The target was a DUF4303 domain-containing protein from Planctomycetota.

Target sequence: MFAEIKHLDNTELLTKLQNALRVAISSHFAELTRQFDDVCGYAVCAPATFEHVFPAYQLTSELEANAPGSVGLATYFPPEWQSFGTILFDDSVNSLVSEIANRCWGDDNLESNMIYDAMLDVLIDLKRDGLFGERAINRFVTMWDVGGDESMIIAASEKLNSPDVHTCVRSTFGRNA

Starting binder sequence: SKLPIQSKKFVLFVFQLFQERAKDKKVPEKKREVVKKYADPVENSTSSKEATDLLQDTIDELRQ

Predicted starting complex, target first:
Amino acid sequence: MFAEIKHLDNTELLTKLQNALRVAISSHFAELTRQFDDVCGYAVCAPATFEHVFPAYQLTSELEANAPGSVGLATYFPPEWQSFGTILFDDSVNSLVSEIANRCWGDDNLESNMIYDAMLDVLIDLKRDGLFGERAINRFVTMWDVGGDESMIIAASEKLNSPDVHTCVRSTFGRNA
Amino acid sequence: SKLPIQSKKFVLFVFQLFQERAKDKKVPEKKREVVKKYADPVENSTSSKEATDLLQDTIDELRQ
Repeated sequence: MFAEIKHLDNTELLTKLQNALRVAISSHFAELTRQFDDVCGYAVCAPATFEHVFPAYQLTSELEANAPGSVGLATYFPPEWQSFGTILFDDSVNSLVSEIANRCWGDDNLESNMIYDAMLDVLIDLKRDGLFGERAINRFVTMWDVGGDESMIIAASEKLNSPDVHTCVRSTFGRNA
Repeated sequence: SKLPIQSKKFVLFVFQLFQERAKDKKVPEKKREVVKKYADPVENSTSSKEATDLLQDTIDELRQ
């Protein structure tokens, strides 16, 4: 039985979102790697207005076949990837995201950076748990702020990827000015 | 600040999410009207740059 989420303070709400995302991301990525042997990118995306949280992913075969624009953007910029959706995030994630959106745009002082930091902590934990298998196939993992700029991709990359991958990410976005 | 150019496919997906959220009565009417204002222009856009510019305008109004 779910507790009424409207009574949660912001910290409790973000903790529940983190727990729901751990389950959703773990389940989605496990199914992805059962289906495909060439997952080379994974990102958690959210608009700054927080209408939804959704995954995006890239396959090596898709990257090689479909690289519009620069090669760096095709690799490191989730909006250029071929696959994204909310199909694996269920009603419990959606109800939490809905309440967060109400607070971000209402009078409750919930700032978007707190939400993105909470979601980044989930990805750091899952990397630490070995979910992404980072050392075996050098997968790129990040976040994307739909309403922002590349700073979220870069900041998340530093925490989630090797120094060599992070250097490529900085190079890719540092030359778009 | 300007958004980097995002694919029209991605922008359309984001707008599908905006439109779904706008069905919720708890969303302020002003924000629901912003989503309605931009949905057809985004759908009818002819390039990723145009779609991204419309997304930027939408987000700027949503933040007001």

Every structure and every change in binding described here was computed, not measured.

The first mutant, F18->H/R63->L, scored far below the starting design. Binder F18 had rested against target P47 and E51, while binder R63 had touched target W105 and hydrogen-bonded to the backbone of G147. Histidine is smaller and more polar than phenylalanine, and a leucine side chain cannot donate a hydrogen bond. Either change could have mattered, but the mutant could not be placed reliably on the target. The starting sequence remained the working design.

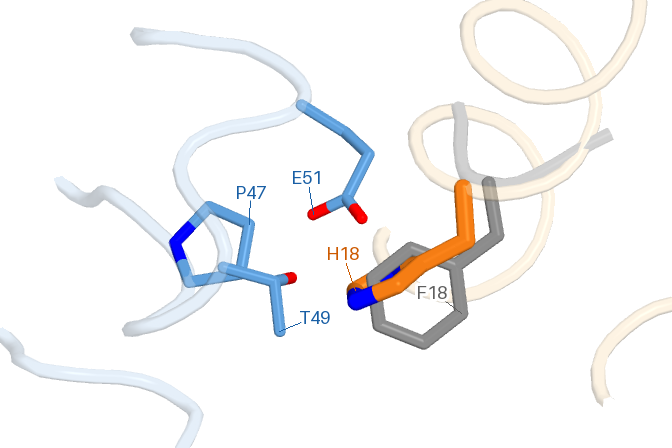
F18->H overlaid on the earlier pose, with the old side chain in gray, the new one in orange and target P47, T49 and E51 in blue. Throughout, dashed lines are the polar contacts of just the one model drawn; only those that persist from model to model count as bonds in the text.

With Q6->A/E20->Q, predicted affinity decreased sharply. Q6, in the binder's opening loop, had lain against target F77, P79 and W144 and made a hydrogen bond to W144. Alanine has neither the reach nor the amide group for that role. No dependable complex emerged, and because binder E20 had made no lasting contact with the target, the loss of Q6 was the likelier cause.

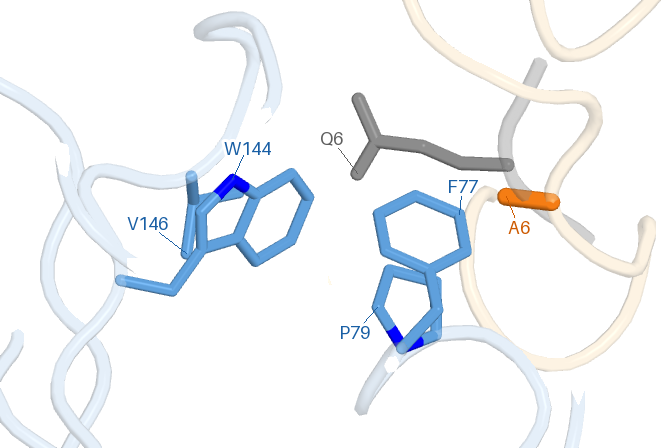
Q6->A beside target F77, P79, W144 and V146.

Computed binding went down steeply for V27->G/I59->Y. Binder V27, in a loop, had only grazed target N102, and binder I59, in helix 3, had sat against target G147. Glycine may have loosened the loop, or tyrosine may have been too bulky so near the target's backbone. The mutant's position was too uncertain to distinguish these possibilities.

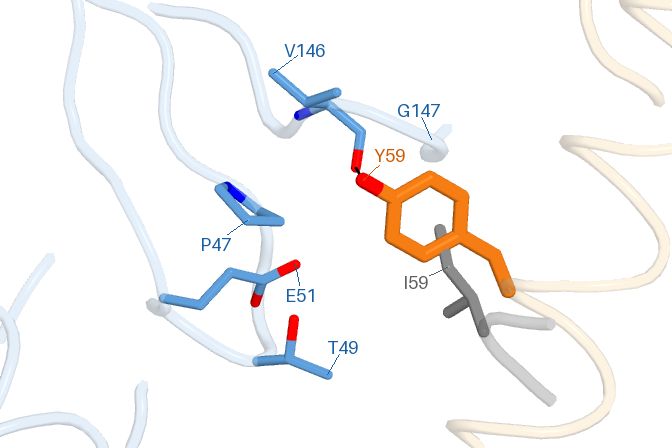
I59->Y near target P47, T49, V146 and G147.

F13->Y/R21->E improved the modelled interface and became the working design. Both positions lay in binder helix 1. Y13 kept the ring's packing against target F54 and F84 and added a hydrogen bond to the backbone of G85. Binder R21 had hydrogen-bonded to target S98 and N102, whereas the shorter E21 lay against target E51 and H52 and hydrogen-bonded to the histidine, a plausible partner for a carboxylate. Elsewhere, binder I59 moved from target G147 to A48. This mutant alone could not show which mutation supplied the gain.

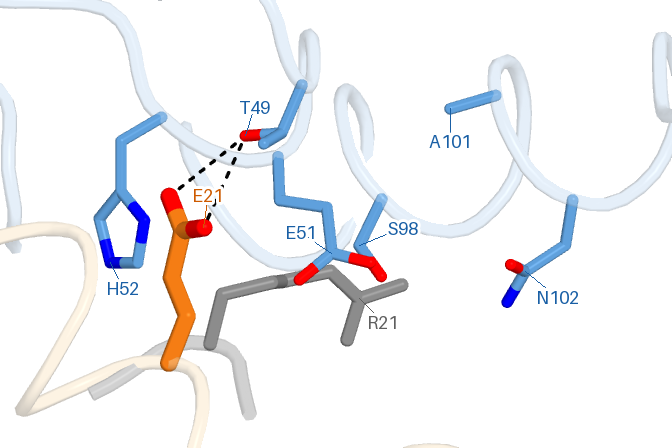
R21->E with target E51, H52, S98 and N102.

P4->D/F10->Y brought a large decrease in predicted affinity. Binder F10 had occupied a mostly hydrophobic pocket formed by target C45, F54, P79, F84, W144 and V146, and binder P4 had touched target F77, W144 and D149. The mutant had no convincing bound arrangement. A tyrosine hydroxyl may have been costly to bury in the pocket, while aspartate would have replaced a rigid, nonpolar ring with a negative charge near target D149.

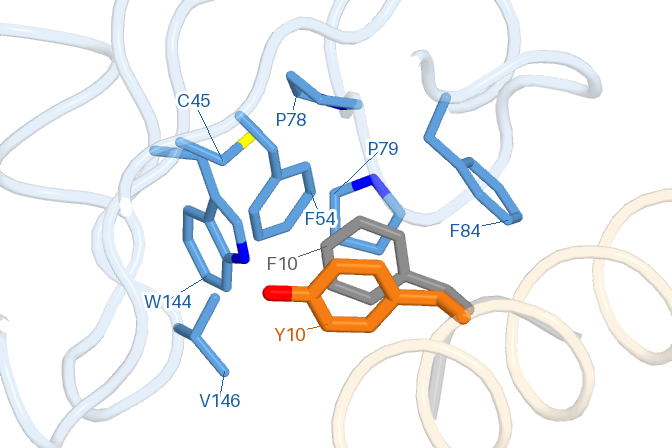
F10->Y superimposed on the earlier pose among target C45, F54, P79, F84, W144 and V146.

The modelled interface deteriorated badly with Q6->E/K26->A. Binder K26 had been close to target K6, so alanine removed a possible repulsion, yet the binder no longer docked with any certainty. Binder Q6 had still been hydrogen-bonded to target W144 and packed against it and P79. Glutamate preserves glutamine's shape but carries a charge and cannot donate a hydrogen bond. Taken with the earlier alanine, this suggested that the site preferred a neutral amide.

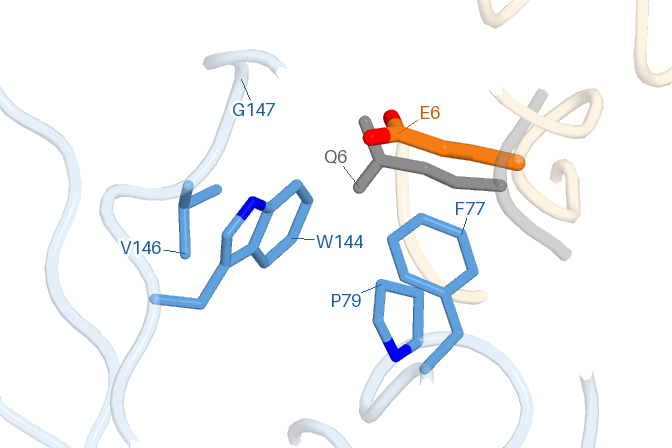
Q6->E next to target F77, P79, W144 and V146.

S7->R/E21->Y scored far below the working design. Binder S7 had hydrogen-bonded to the backbone of target P79; arginine instead engaged target E80 through a salt bridge and a backbone hydrogen bond. Binder Y21 touched target E51 and W105, giving up the bond to H52. Although binder Q6 gained a contact with target F77, it lost its hydrogen bond to target W144, and binder P4 lost touch with that tryptophan too. The attractive new salt bridge apparently did not compensate for the interactions that were disturbed.

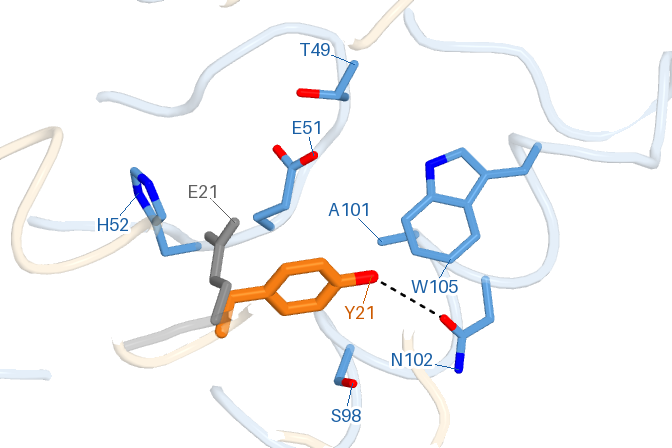
E21->Y with target E51, H52 and W105.

For K9->D/F10->Y, computed binding went down by a wide margin, and no trustworthy complex was found. Binder K9 had hydrogen-bonded to the backbone of target Q82 and lain along F84. Aspartate lacks both lysine's long hydrocarbon stem and its donor group. Tyrosine at binder position 10 had now fared poorly with two different partners, which strengthened the suspicion against its hydroxyl without clearing either partner.

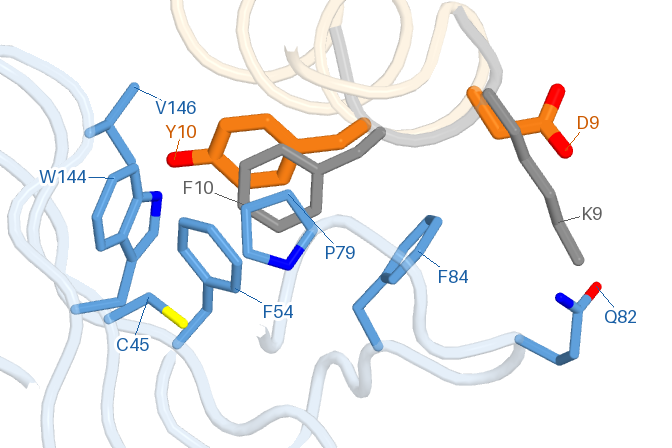
F10->Y and K9->D laid over the earlier pose, with target F54, Q82, F84 and W144.

V11->I/Y13->F left predicted affinity essentially unchanged, and the working design was kept. Neither valine nor isoleucine at binder position 11 made a persistent target contact. The restored F13 sat against target F54, F84 and G85 without the tyrosine's hydrogen bond. The ring therefore seemed to matter more than the hydroxyl, and R21->E looked the likelier source of the earlier gain, provided that I11 was not masking a loss.

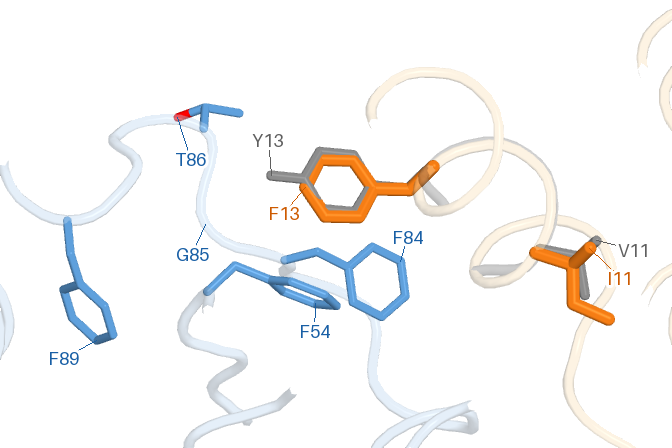
Y13->F and V11->I, shown with target F54, F84 and G85.

Predicted affinity decreased greatly with P4->L/F10->V, and the binder's placement became unreliable. Both replacements were hydrophobic, so that property alone was not enough. Valine would fill much less of the pocket between target F54, F84 and W144 than binder F10 had. Leucine would also release the backbone constraint of binder P4, which may have helped hold the loop against target F77 and W144.

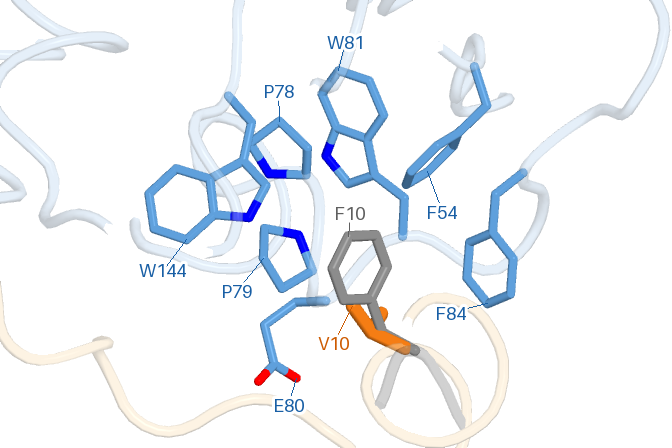
F10->V overlaid on the earlier pose, surrounded by target F54, P79, F84 and W144.

With K2->R/F18->Y, computed binding went up, and both mutations were carried forward. Binder F18 had simply leaned on target P47, whereas Y18 hydrogen-bonded to that residue's backbone. Tyrosine suits a spot where a ring fits and a backbone carbonyl lies within reach. Binder position 2 had no stable target contact before or after, making Y18 the more probable contributor, though it was not tested alone. Binder Y13 meanwhile lost its bond to target G85, another sign that this bond was dispensable.

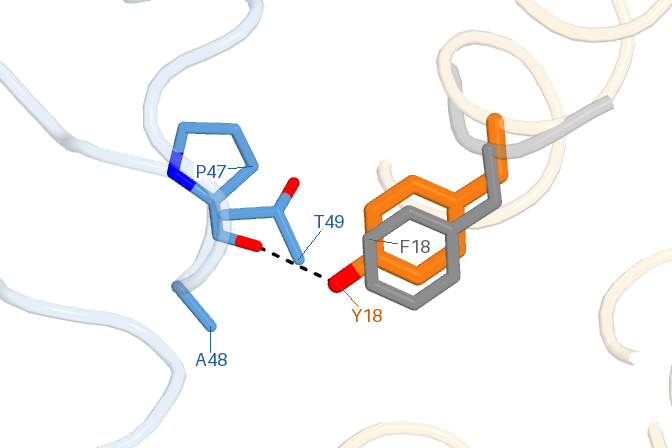
F18->Y beside target P47, A48 and T49.

I5->G/F10->Y/Y18->M scored far below the new working design and gave no credible binding geometry. Binder I5 had only brushed target F77 and E80, but glycine could have made the opening loop more flexible. Methionine could not supply binder Y18's hydrogen bond to target P47, and Y10 again brought a polar group to the hydrophobic pocket. Any of these might have contributed.

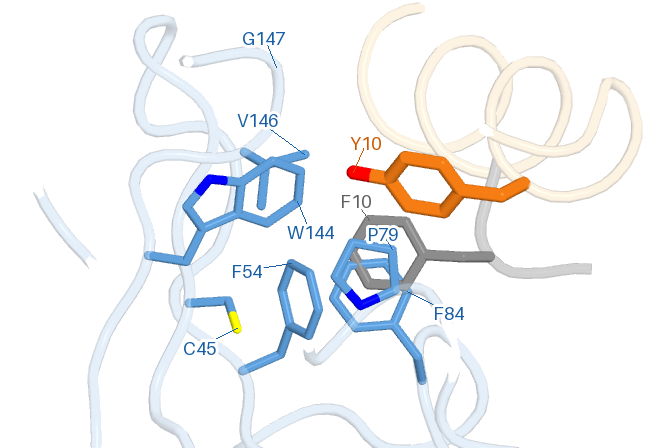
F10->Y amid target C45, F54, P79, F84, W144 and V146.

S7->A/R63->Q made the modelled interface deteriorate severely, leaving the binding mode unresolved. By this stage binder R63 was only skimming target A48 and G147, while binder S7 still hydrogen-bonded to the backbone of target P79. Alanine removes just the serine hydroxyl. Since the mutant with arginine here had also fared badly, a small hydrogen-bond donor may have been important for seating the loop, although an effect of Q63 could not be excluded.

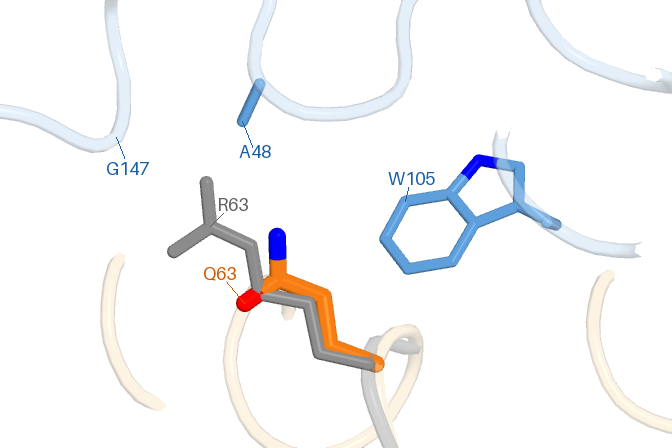
R63->Q superimposed on the earlier pose near target A48, W105 and G147.

Computed binding went down heavily with L3->Y/F10->W/L17->N. Binder L3 had touched target G147, and binder L17 had covered target H52 and F54. Asparagine would offer that surface a polar amide in place of a hydrophobic side chain, and tryptophan may have been too large for the pocket that held binder F10. Without a well-defined complex, the effects could not be separated.

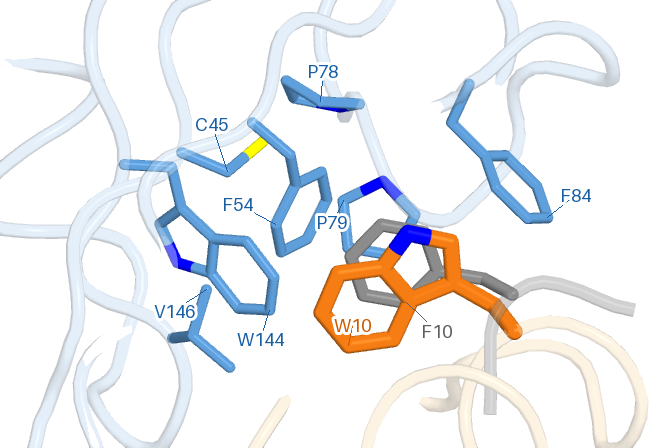
F10->W with target C45, F54, P79, F84, W144 and V146.

L3->M/F10->E/V14->R caused a steep decrease in predicted affinity, and the binder found no clear seat on the target. Methionine was a conservative substitute for leucine, but the other mutations put charges on the hydrophobic face of helix 1, where binder F10 had filled its pocket and binder V14 had met target V146. The cost of stripping water from those charges was a likely explanation.

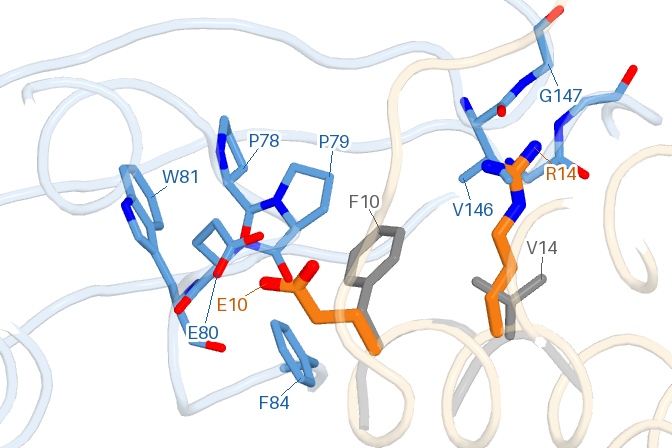
F10->E and V14->R laid over the earlier pose, with target P47, P79, F84 and V146.

E21->M/V34->A/Q56->Y scored above the working design and replaced it. In the preceding model, binder E21 had sat close to the like charge of target E51; neutral M21 packed against that residue, presumably easing the repulsion. In helix 3, binder Q56 had made no consistent contact, but Y56 lay on target G147 and hydrogen-bonded to the backbone of G148. Glycines leave the backbone exposed, which can suit a flat ring.

Binder position 34 stayed out of steady contact with the target. The opening loop also adjusted, with binder R2 forming a backbone-to-backbone hydrogen bond with target E150 and binder L3 moving from target G147 to D149. Both M21 and Y56 offered reasonable explanations, and neither could be given sole credit.

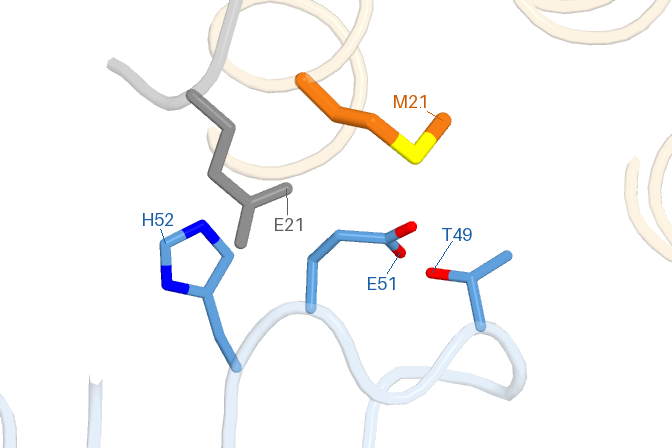
E21->M next to target T49, E51 and H52.

Predicted affinity decreased with V14->L/L62->M, though less drastically than in the earlier losses. Binder L14 kept the contact with target V146 and also reached P47 and F54, while binder M62 touched target T49 just as leucine had. However, binder R2 lost its interactions with target E150, and binder L3 left target D149 for F77, E150 and F173. Extra bulk at position 14 may have nudged the binder out of its previous fit, but the contacts did not clearly explain the decline.

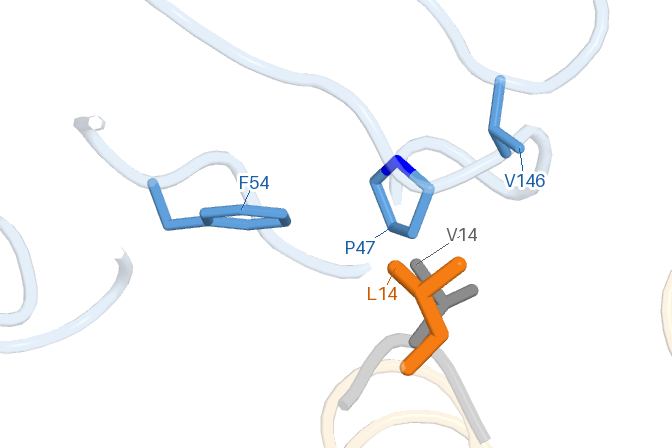
V14->L beside target P47, F54 and V146.

S1->E/V14->T/L55->H scored far below the working design and could not be positioned with confidence. Binder S1 had touched target D149, so glutamate risked repulsion there. Binder V14 and L55 had both packed against target V146, and threonine and histidine would have made the surroundings of that nonpolar side chain more polar. None of these mutations was retained.

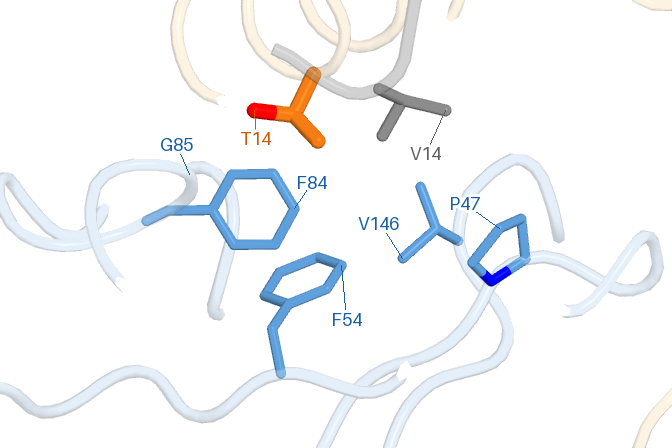
V14->T near target P47, F54, F84 and V146.

The best design overall was the one produced by E21->M/V34->A/Q56->Y. Relative to the start it carried K2->R/F13->Y/F18->Y/R21->M/V34->A/Q56->Y, and it scored far above that design, with a confidently modelled interface.

Final binder sequence: SRLPIQSKKFVLYVFQLYQEMAKDKKVPEKKREAVKKYADPVENSTSSKEATDLLYDTIDELRQ

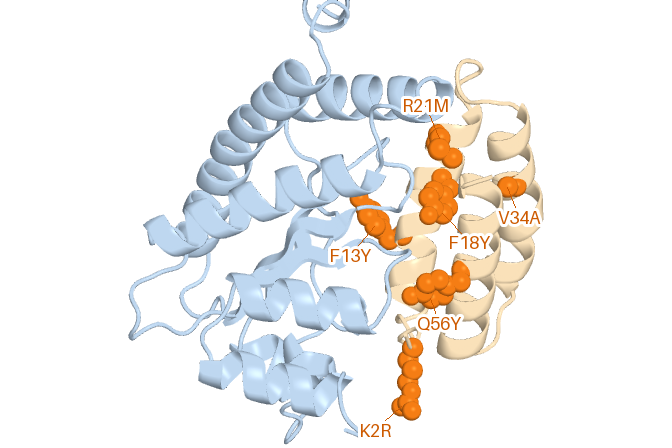
The whole final complex, with the target in pale blue, the binder in pale orange and the side chains that differ from the start as orange spheres.

The predictions favored a binder built around the hydrophobic face of helix 1. At its center, binder F10 filled the pocket lined by target F54, P79, F84, W144 and V146. Every mutant that replaced it scored far lower, although each carried other mutations too. Around it, the preferred binder residues were phenylalanine or tyrosine at 13, a compact valine at 14, leucine at 17 and a lysine at 9 reaching the backbone of target Q82. In the opening loop, the better designs kept a rigid P4 and a neutral Q6 against target W144, and a small S7 bonded to the backbone of target P79.

Gains in computed binding came with changes around that core: a binder tyrosine at 18 for the backbone of target P47, a flexible, uncharged methionine at 21 beside target E51, and a tyrosine at 56 over target G147 and G148. Nonpolar binder L55, I59 and L62 covered target V146, A48 and T49. The predictions argued against resizing the residue at binder position 10, adding charge or polarity to the hydrophobic core, and gaining new contacts at the expense of the opening loop's hold on target P79, W144 and E150.